# Fitting a minibinder to a tRNA-specific adenosine deaminase

The surface this 63-residue minibinder covers spans helices, a strand and loops of a tRNA-specific adenosine deaminase from Myxococcia. It mixes greasy leucine and methionine side chains with charged arginines and glutamates.

Target sequence: MDVRPSDERAMDEALRLAGATGRMGNVPVGAVILVDDTIVARAANLRETLQDPTAHAEMLVLREAAAKMGSWRLEDATMVVTLEPCAMCTATIAQARIKRLVYGADEPKTGAVHHGPRLLNDHPIVVERGLKERESRALLEDFFKKLRGRE

Starting binder: MKEEFYTIPSLVTYLLAAEDKEKARKVAEKHGVEKIFEKIDKFPNKEMPKKIIKELKKILGLA

The two are predicted to dock like this:
Amino acid sequence: MDVRPSDERAMDEALRLAGATGRMGNVPVGAVILVDDTIVARAANLRETLQDPTAHAEMLVLREAAAKMGSWRLEDATMVVTLEPCAMCTATIAQARIKRLVYGADEPKTGAVHHGPRLLNDHPIVVERGLKERESRALLEDFFKKLRGRE
Amino acid sequence: MKEEFYTIPSLVTYLLAAEDKEKARKVAEKHGVEKIFEKIDKFPNKEMPKKIIKELKKILGLA
């Protein structure tokens, strides 16, 4: 795994955002976009808050980064996300021409990078996985445990 | 000007995640604390506003 110190700091931020959105009632996924080792955008899953099926952390952070940079092309950017992207988000990451993708925990059911349709195989994108995956899984497990315990 | 947010829900998530309460307070004040609370009341998921507002008030030192 070829991670940088900035990737680790970005994952810490993404995990904090995931925790916060979890407390709001959303599945706890957070994402950050780096350019030149600097955070340019951050977001978390807001699907329940917004009642928007596309409001995943990856989708929201891509929109923020593109708006801030004035370009849909994010060719110099690294996305750091707490969970393996689903097919929707993976395809969008490819469309944005993201240079590097770093994710934490695997998502065997709906993930589309290492699992399922593996949508990045024909794209020139560097993928690193497993960064702070234990922390990401703990957030998800805690969230779903609390969800099962509600009336 | 450094911390611009695409939407108010994203700003709320950032504020709830903040480790530095003083910085969070300044960002919230810059955006208008009353406007933030008004937007939270309008979140489509109506089960969230009271809990979010309560937690945000703690973080921002408002009660």

Every structure and change in binding here is predicted, not measured. Each round mutates the running best binder, beginning with the starting sequence.

## Y6N, L16I, P44A and N45T

What do Y6N, L16I, P44A and N45T do together? They are predicted to be deleterious and are dropped. The original residues touch the target's Glu64, Arg23, Met24 and Glu48–Gln51 loop. The variant cannot be placed reliably, so the cause is unclear.

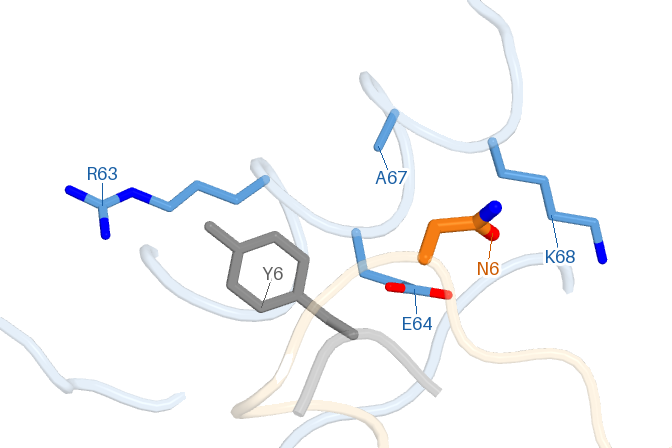
Y6N near target Glu64 and Lys68, with the old side chain gray, the new one orange and target residues blue. Dashes in these pictures mark polar contacts in a single prediction; the discussion ignores those that don't recur across predictions.

## A17G

How does removing a methyl group with A17G play out? It is predicted to be strongly beneficial and gives a new running best. Alanine rests against target Arg16 and Leu17, whereas glycine only grazes that helix. Binder Phe5 now reaches target Arg42, and binder Ser10 hydrogen-bonds to target Glu64, suggesting that the binder settles differently.

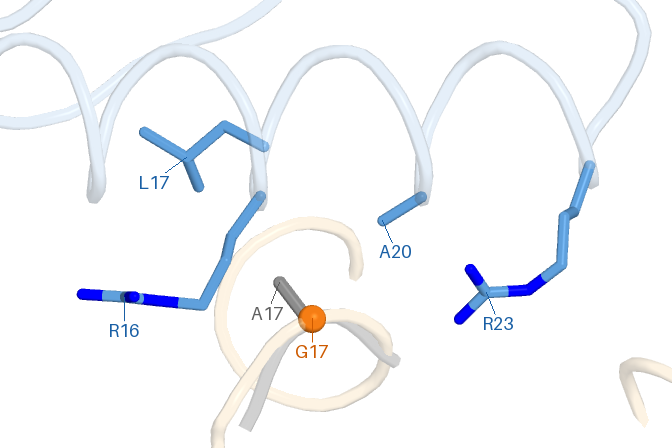
A17G beside target Arg16, Leu17, Ala20 and Arg23.

## S10Q, T13P, G17A and M48P

What follows from S10Q, T13P, G17A and M48P? The set is predicted to destabilize the complex greatly and is discarded, with no dependable binding geometry. Prolines replace helical residues that touch target Leu17, Thr21, Ala44 and Met24. Lacking a backbone NH, they may distort the binder's first and fourth helices.

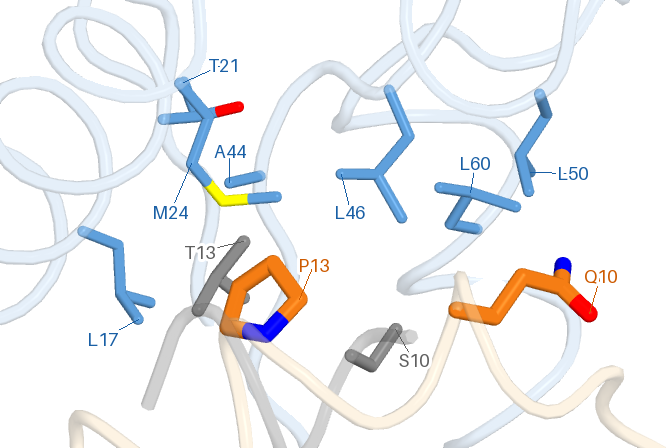
T13P and S10Q near target Leu17, Thr21, Ala44 and Leu60.

## P9S, L16E, I52F and G61K

How do P9S, L16E, I52F and G61K fare? They are predicted to be highly deleterious, leave the binder's placement uncertain and are not kept. Binder Leu16 and Ile52 both lean on target Met24, whose hydrophobic side chain may be a poor partner for glutamate.

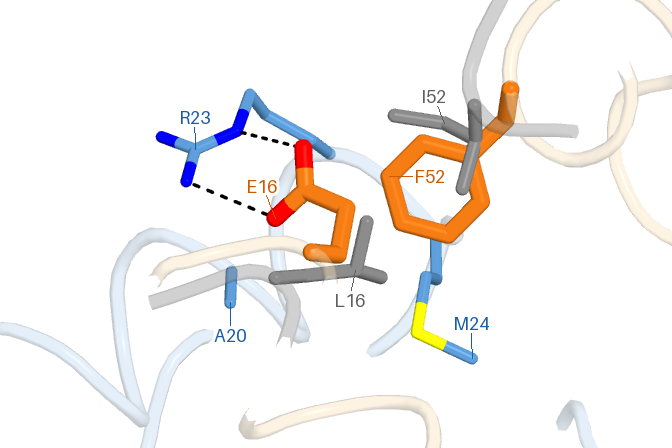
L16E and I52F around target Ala20, Arg23 and Met24.

## T13S

Does T13S, in the binder's first helix, make a difference? It is predicted to stabilize the complex greatly and is carried forward. Threonine contacts target Leu17, Thr21 and Ala44; serine lies against target Ala43 and Ala44 and hydrogen-bonds to the latter's backbone.

Binder Ser10 also trades its hydrogen bond with target Glu64 for one with the backbone of target Arg42. The smaller residue may let the helix nestle against the target's strand.

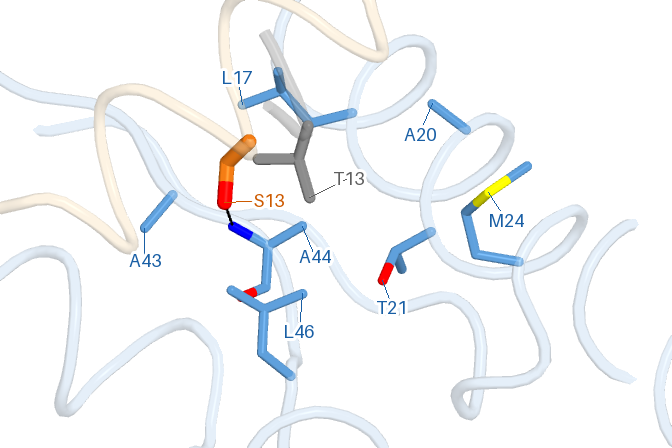
T13S among target Leu17, Thr21, Ala43 and Ala44.

## P9E, G17A, H31Y and P49N

What about P9E, G17A, H31Y and P49N? Together they are predicted to be beneficial, and all enter the running best. Binder Glu9 keeps proline's contacts with target Leu50 and Leu60 and adds Leu46, perhaps through its methylene groups. The restored Ala17 again rests on target Arg16 and Leu17, while binder Tyr31 and Asn49 make no lasting target contact.

The gain comes even though binder Ser13 loses its bond to target Ala44, and no single mutation can be credited.

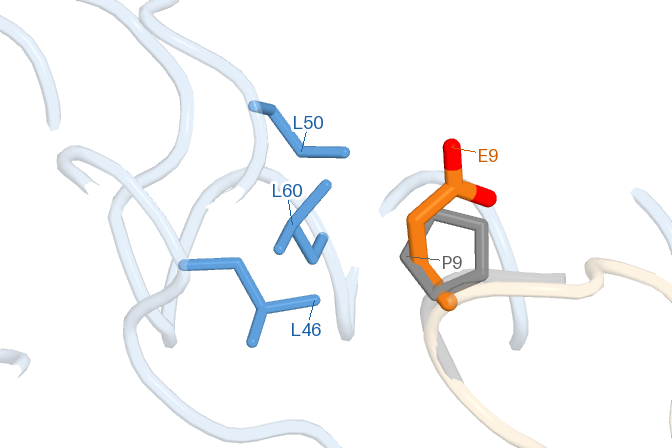
P9E beside target Leu46, Leu50 and Leu60.

## F5N

Does F5N matter in the binder's opening loop? It is predicted to be severely deleterious, so Phe5 stays. Neither side chain does more than brush the target, but binder Glu3 loses its salt bridge to target Arg42, and binder Tyr6 loses contacts with target Glu64 and Ala67. Phenylalanine may help shape the loop.

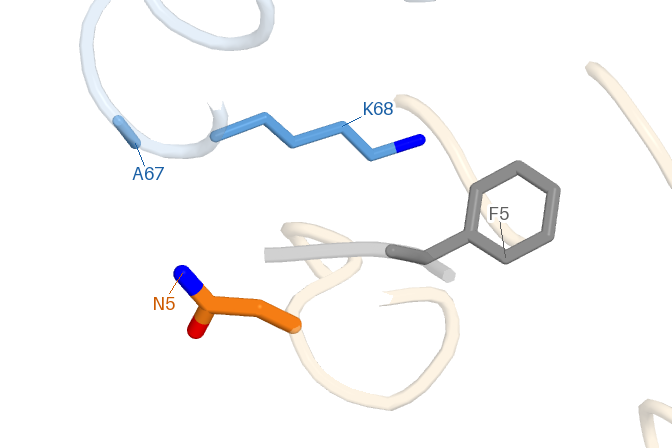
F5N near target Ala67 and Lys68, with the old binder superimposed on the new pose.

## F5H

And F5H, which keeps a ring there? It is predicted to destabilize the complex, though less than asparagine, and is dropped. Histidine skims target Glu64 and Lys68 instead of Arg42 and Glu64, faint contacts that do not explain the loss.

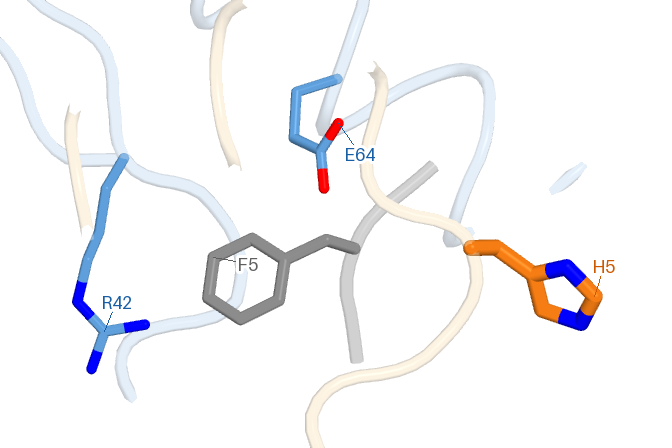
F5H near target Arg42 and Glu64.

## T7S

What does T7S do in the same loop? It is predicted to be neutral, and Thr7 remains. Both residues hydrogen-bond to target Glu64 through backbone and side chain, so the methyl group seems dispensable.

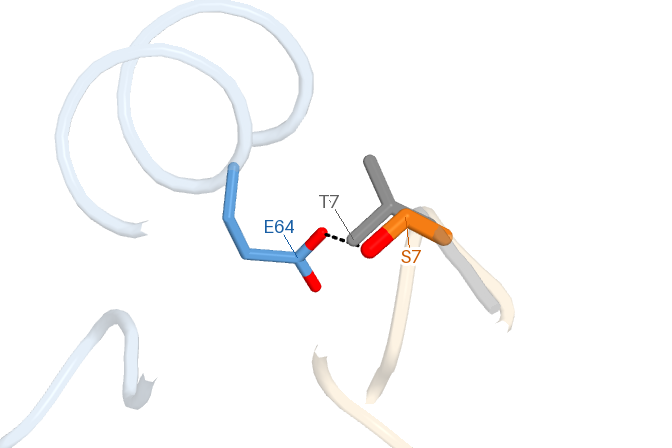
T7S beside target Glu64.

## E3W, E4D, L16H and E19R

How does the complex respond to E3W, E4D, L16H and E19R? They are predicted to destabilize it markedly and are rejected. The salt bridges from binder Glu3 to target Arg42 and from binder Glu19 to target Arg16 both vanish. The new Arg19 puts positive charge beside target Arg16, probably adding repulsion.

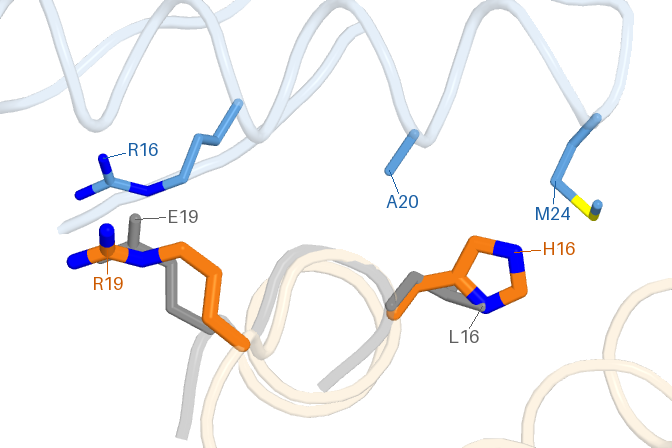
L16H and E19R near target Arg16, Ala20 and Met24.

## E9A, S13T, L16I and M48D

Where do E9A, S13T, L16I and M48D lead? The combination is predicted to be strongly deleterious and is set aside. Binder Met48 nestles among target Met24, Gly25, Glu48 and Thr49, whereas aspartate hardly reaches the first two. A short acid plausibly suits this niche poorly, but the whole binder also shifts and loses its salt bridge to target Arg42.

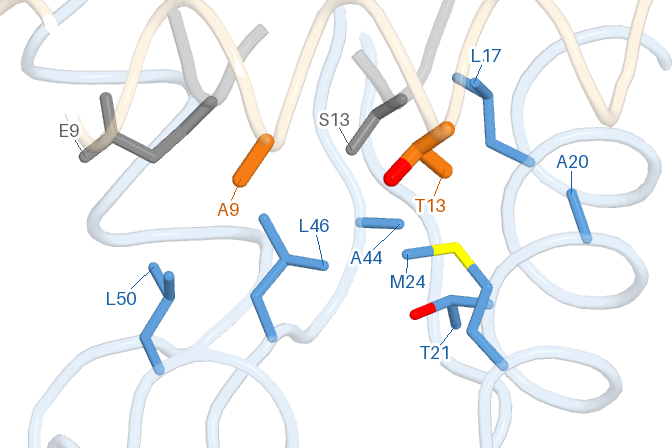
S13T and E9A near target Met24, Ala44, Leu46 and Leu50.

## Y14N

What happens when Y14N swaps a ring for an amide? It is predicted to be deleterious, so the first helix keeps Tyr14. Asparagine still touches target Arg42 and even adds hydrogen bonds to it. The contacts do not explain the loss, though a broad ring may cover arginine better.

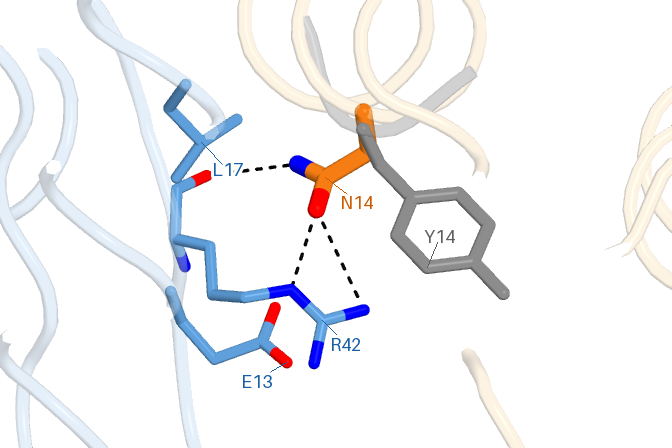
Y14N beside target Glu13, Leu17 and Arg42.

## S13Q, A17G, I52R and E55R

What comes of S13Q, A17G, I52R and E55R? They are predicted to destabilize the complex severely and are discarded, with no trustworthy pose. Glutamine may crowd target Ala43, and the arginines replace two partners of target Met24, possibly repelling its neighbor Arg23.

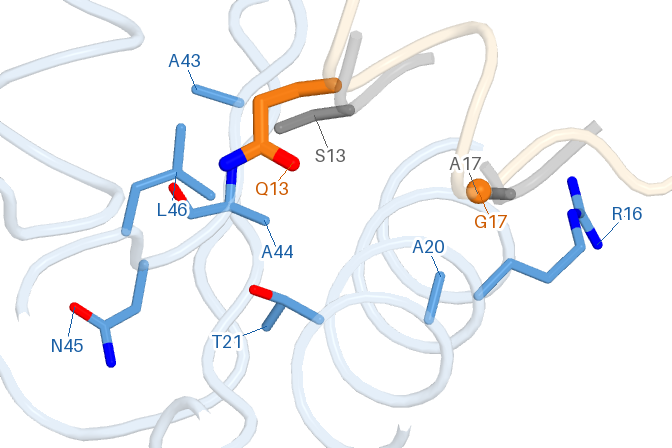
S13Q and A17G near target Arg16, Ala43 and Ala44, with the variant superimposed on the earlier design's pose.

## E19Q

Does removing a loop charge with E19Q change things? It is predicted to be neutral, and Glu19 stays. Glutamine remains against target Arg16 and replaces the salt bridge with a hydrogen bond, which apparently suffices.

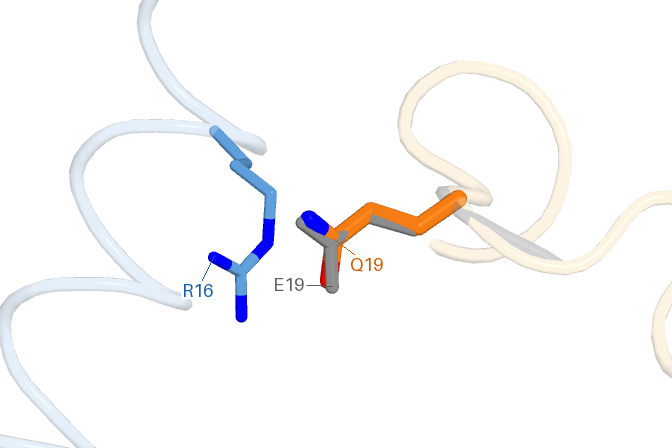
E19Q beside target Arg16.

## Y6K

How does Y6K compare? It too is predicted to be neutral and is not adopted. Like tyrosine, lysine lies along target Ala67 and Lys68 and bonds through its backbone to target Glu64, so the ring seems optional.

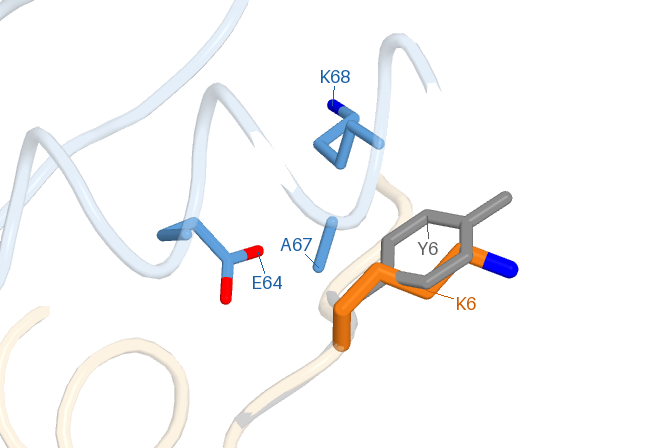
Y6K near target Glu64, Ala67 and Lys68.

## Y6M, T7A, Y14M and I52F

What is the effect of Y6M, T7A, Y14M and I52F? They are predicted to be highly deleterious, and the running best stands. They remove a hydroxyl bonded to target Glu64 and a ring on target Arg42, and enlarge a partner of target Met24. Without a reliable pose, any could be responsible.

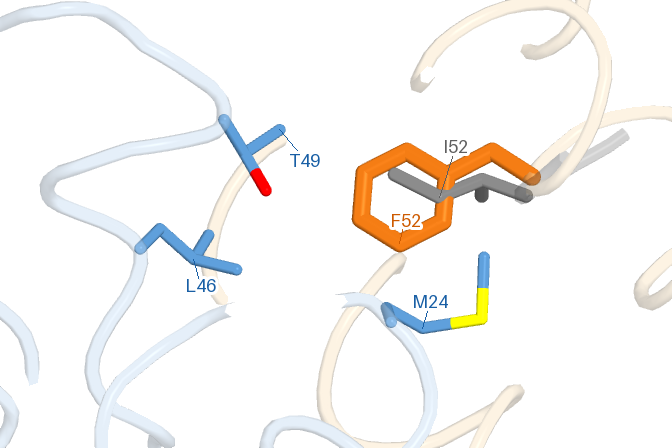
I52F near target Met24, Leu46 and Thr49.

## What the target wants

The best design carries P9E, T13S, H31Y and P49N and is predicted to bind far better than the start.

Final binder: MKEEFYTIESLVSYLLAAEDKEKARKVAEKYGVEKIFEKIDKFPNKEMNKKIIKELKKILGLA

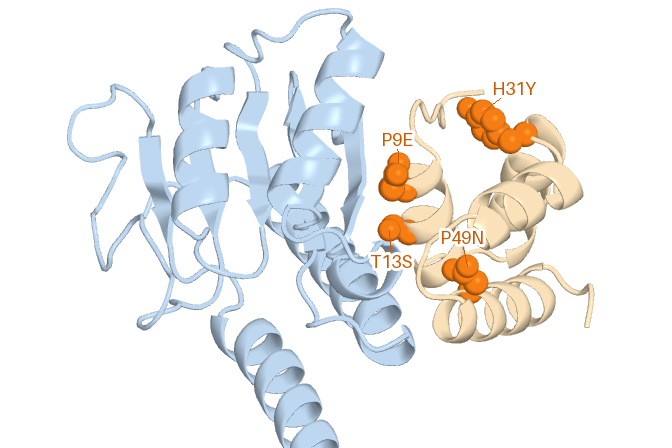
The final complex, with the target pale blue, the binder pale orange and side chains that differ from the start as orange spheres.

Against the target's strand, the predictions favor a small serine at binder position 13, with binder Tyr14 and Glu3 engaging target Arg42. In the binder's opening loop they favor Phe5 and accept either threonine or serine at 7, facing target Glu64, and tyrosine or lysine at 6. Binder position 19 can be glutamate or glutamine opposite target Arg16.

Other preferences rest only on grouped mutations. The favored binder keeps hydrophobic Leu16, Met48 and Ile52 around target Met24, Glu9 against the target's leucines, and Pro44 and Asn45 on its Glu48–Gln51 loop. The same evidence cautions against new helical prolines, bulk at binder position 13, new charges around target Met24 and positive residues beside the target's arginines.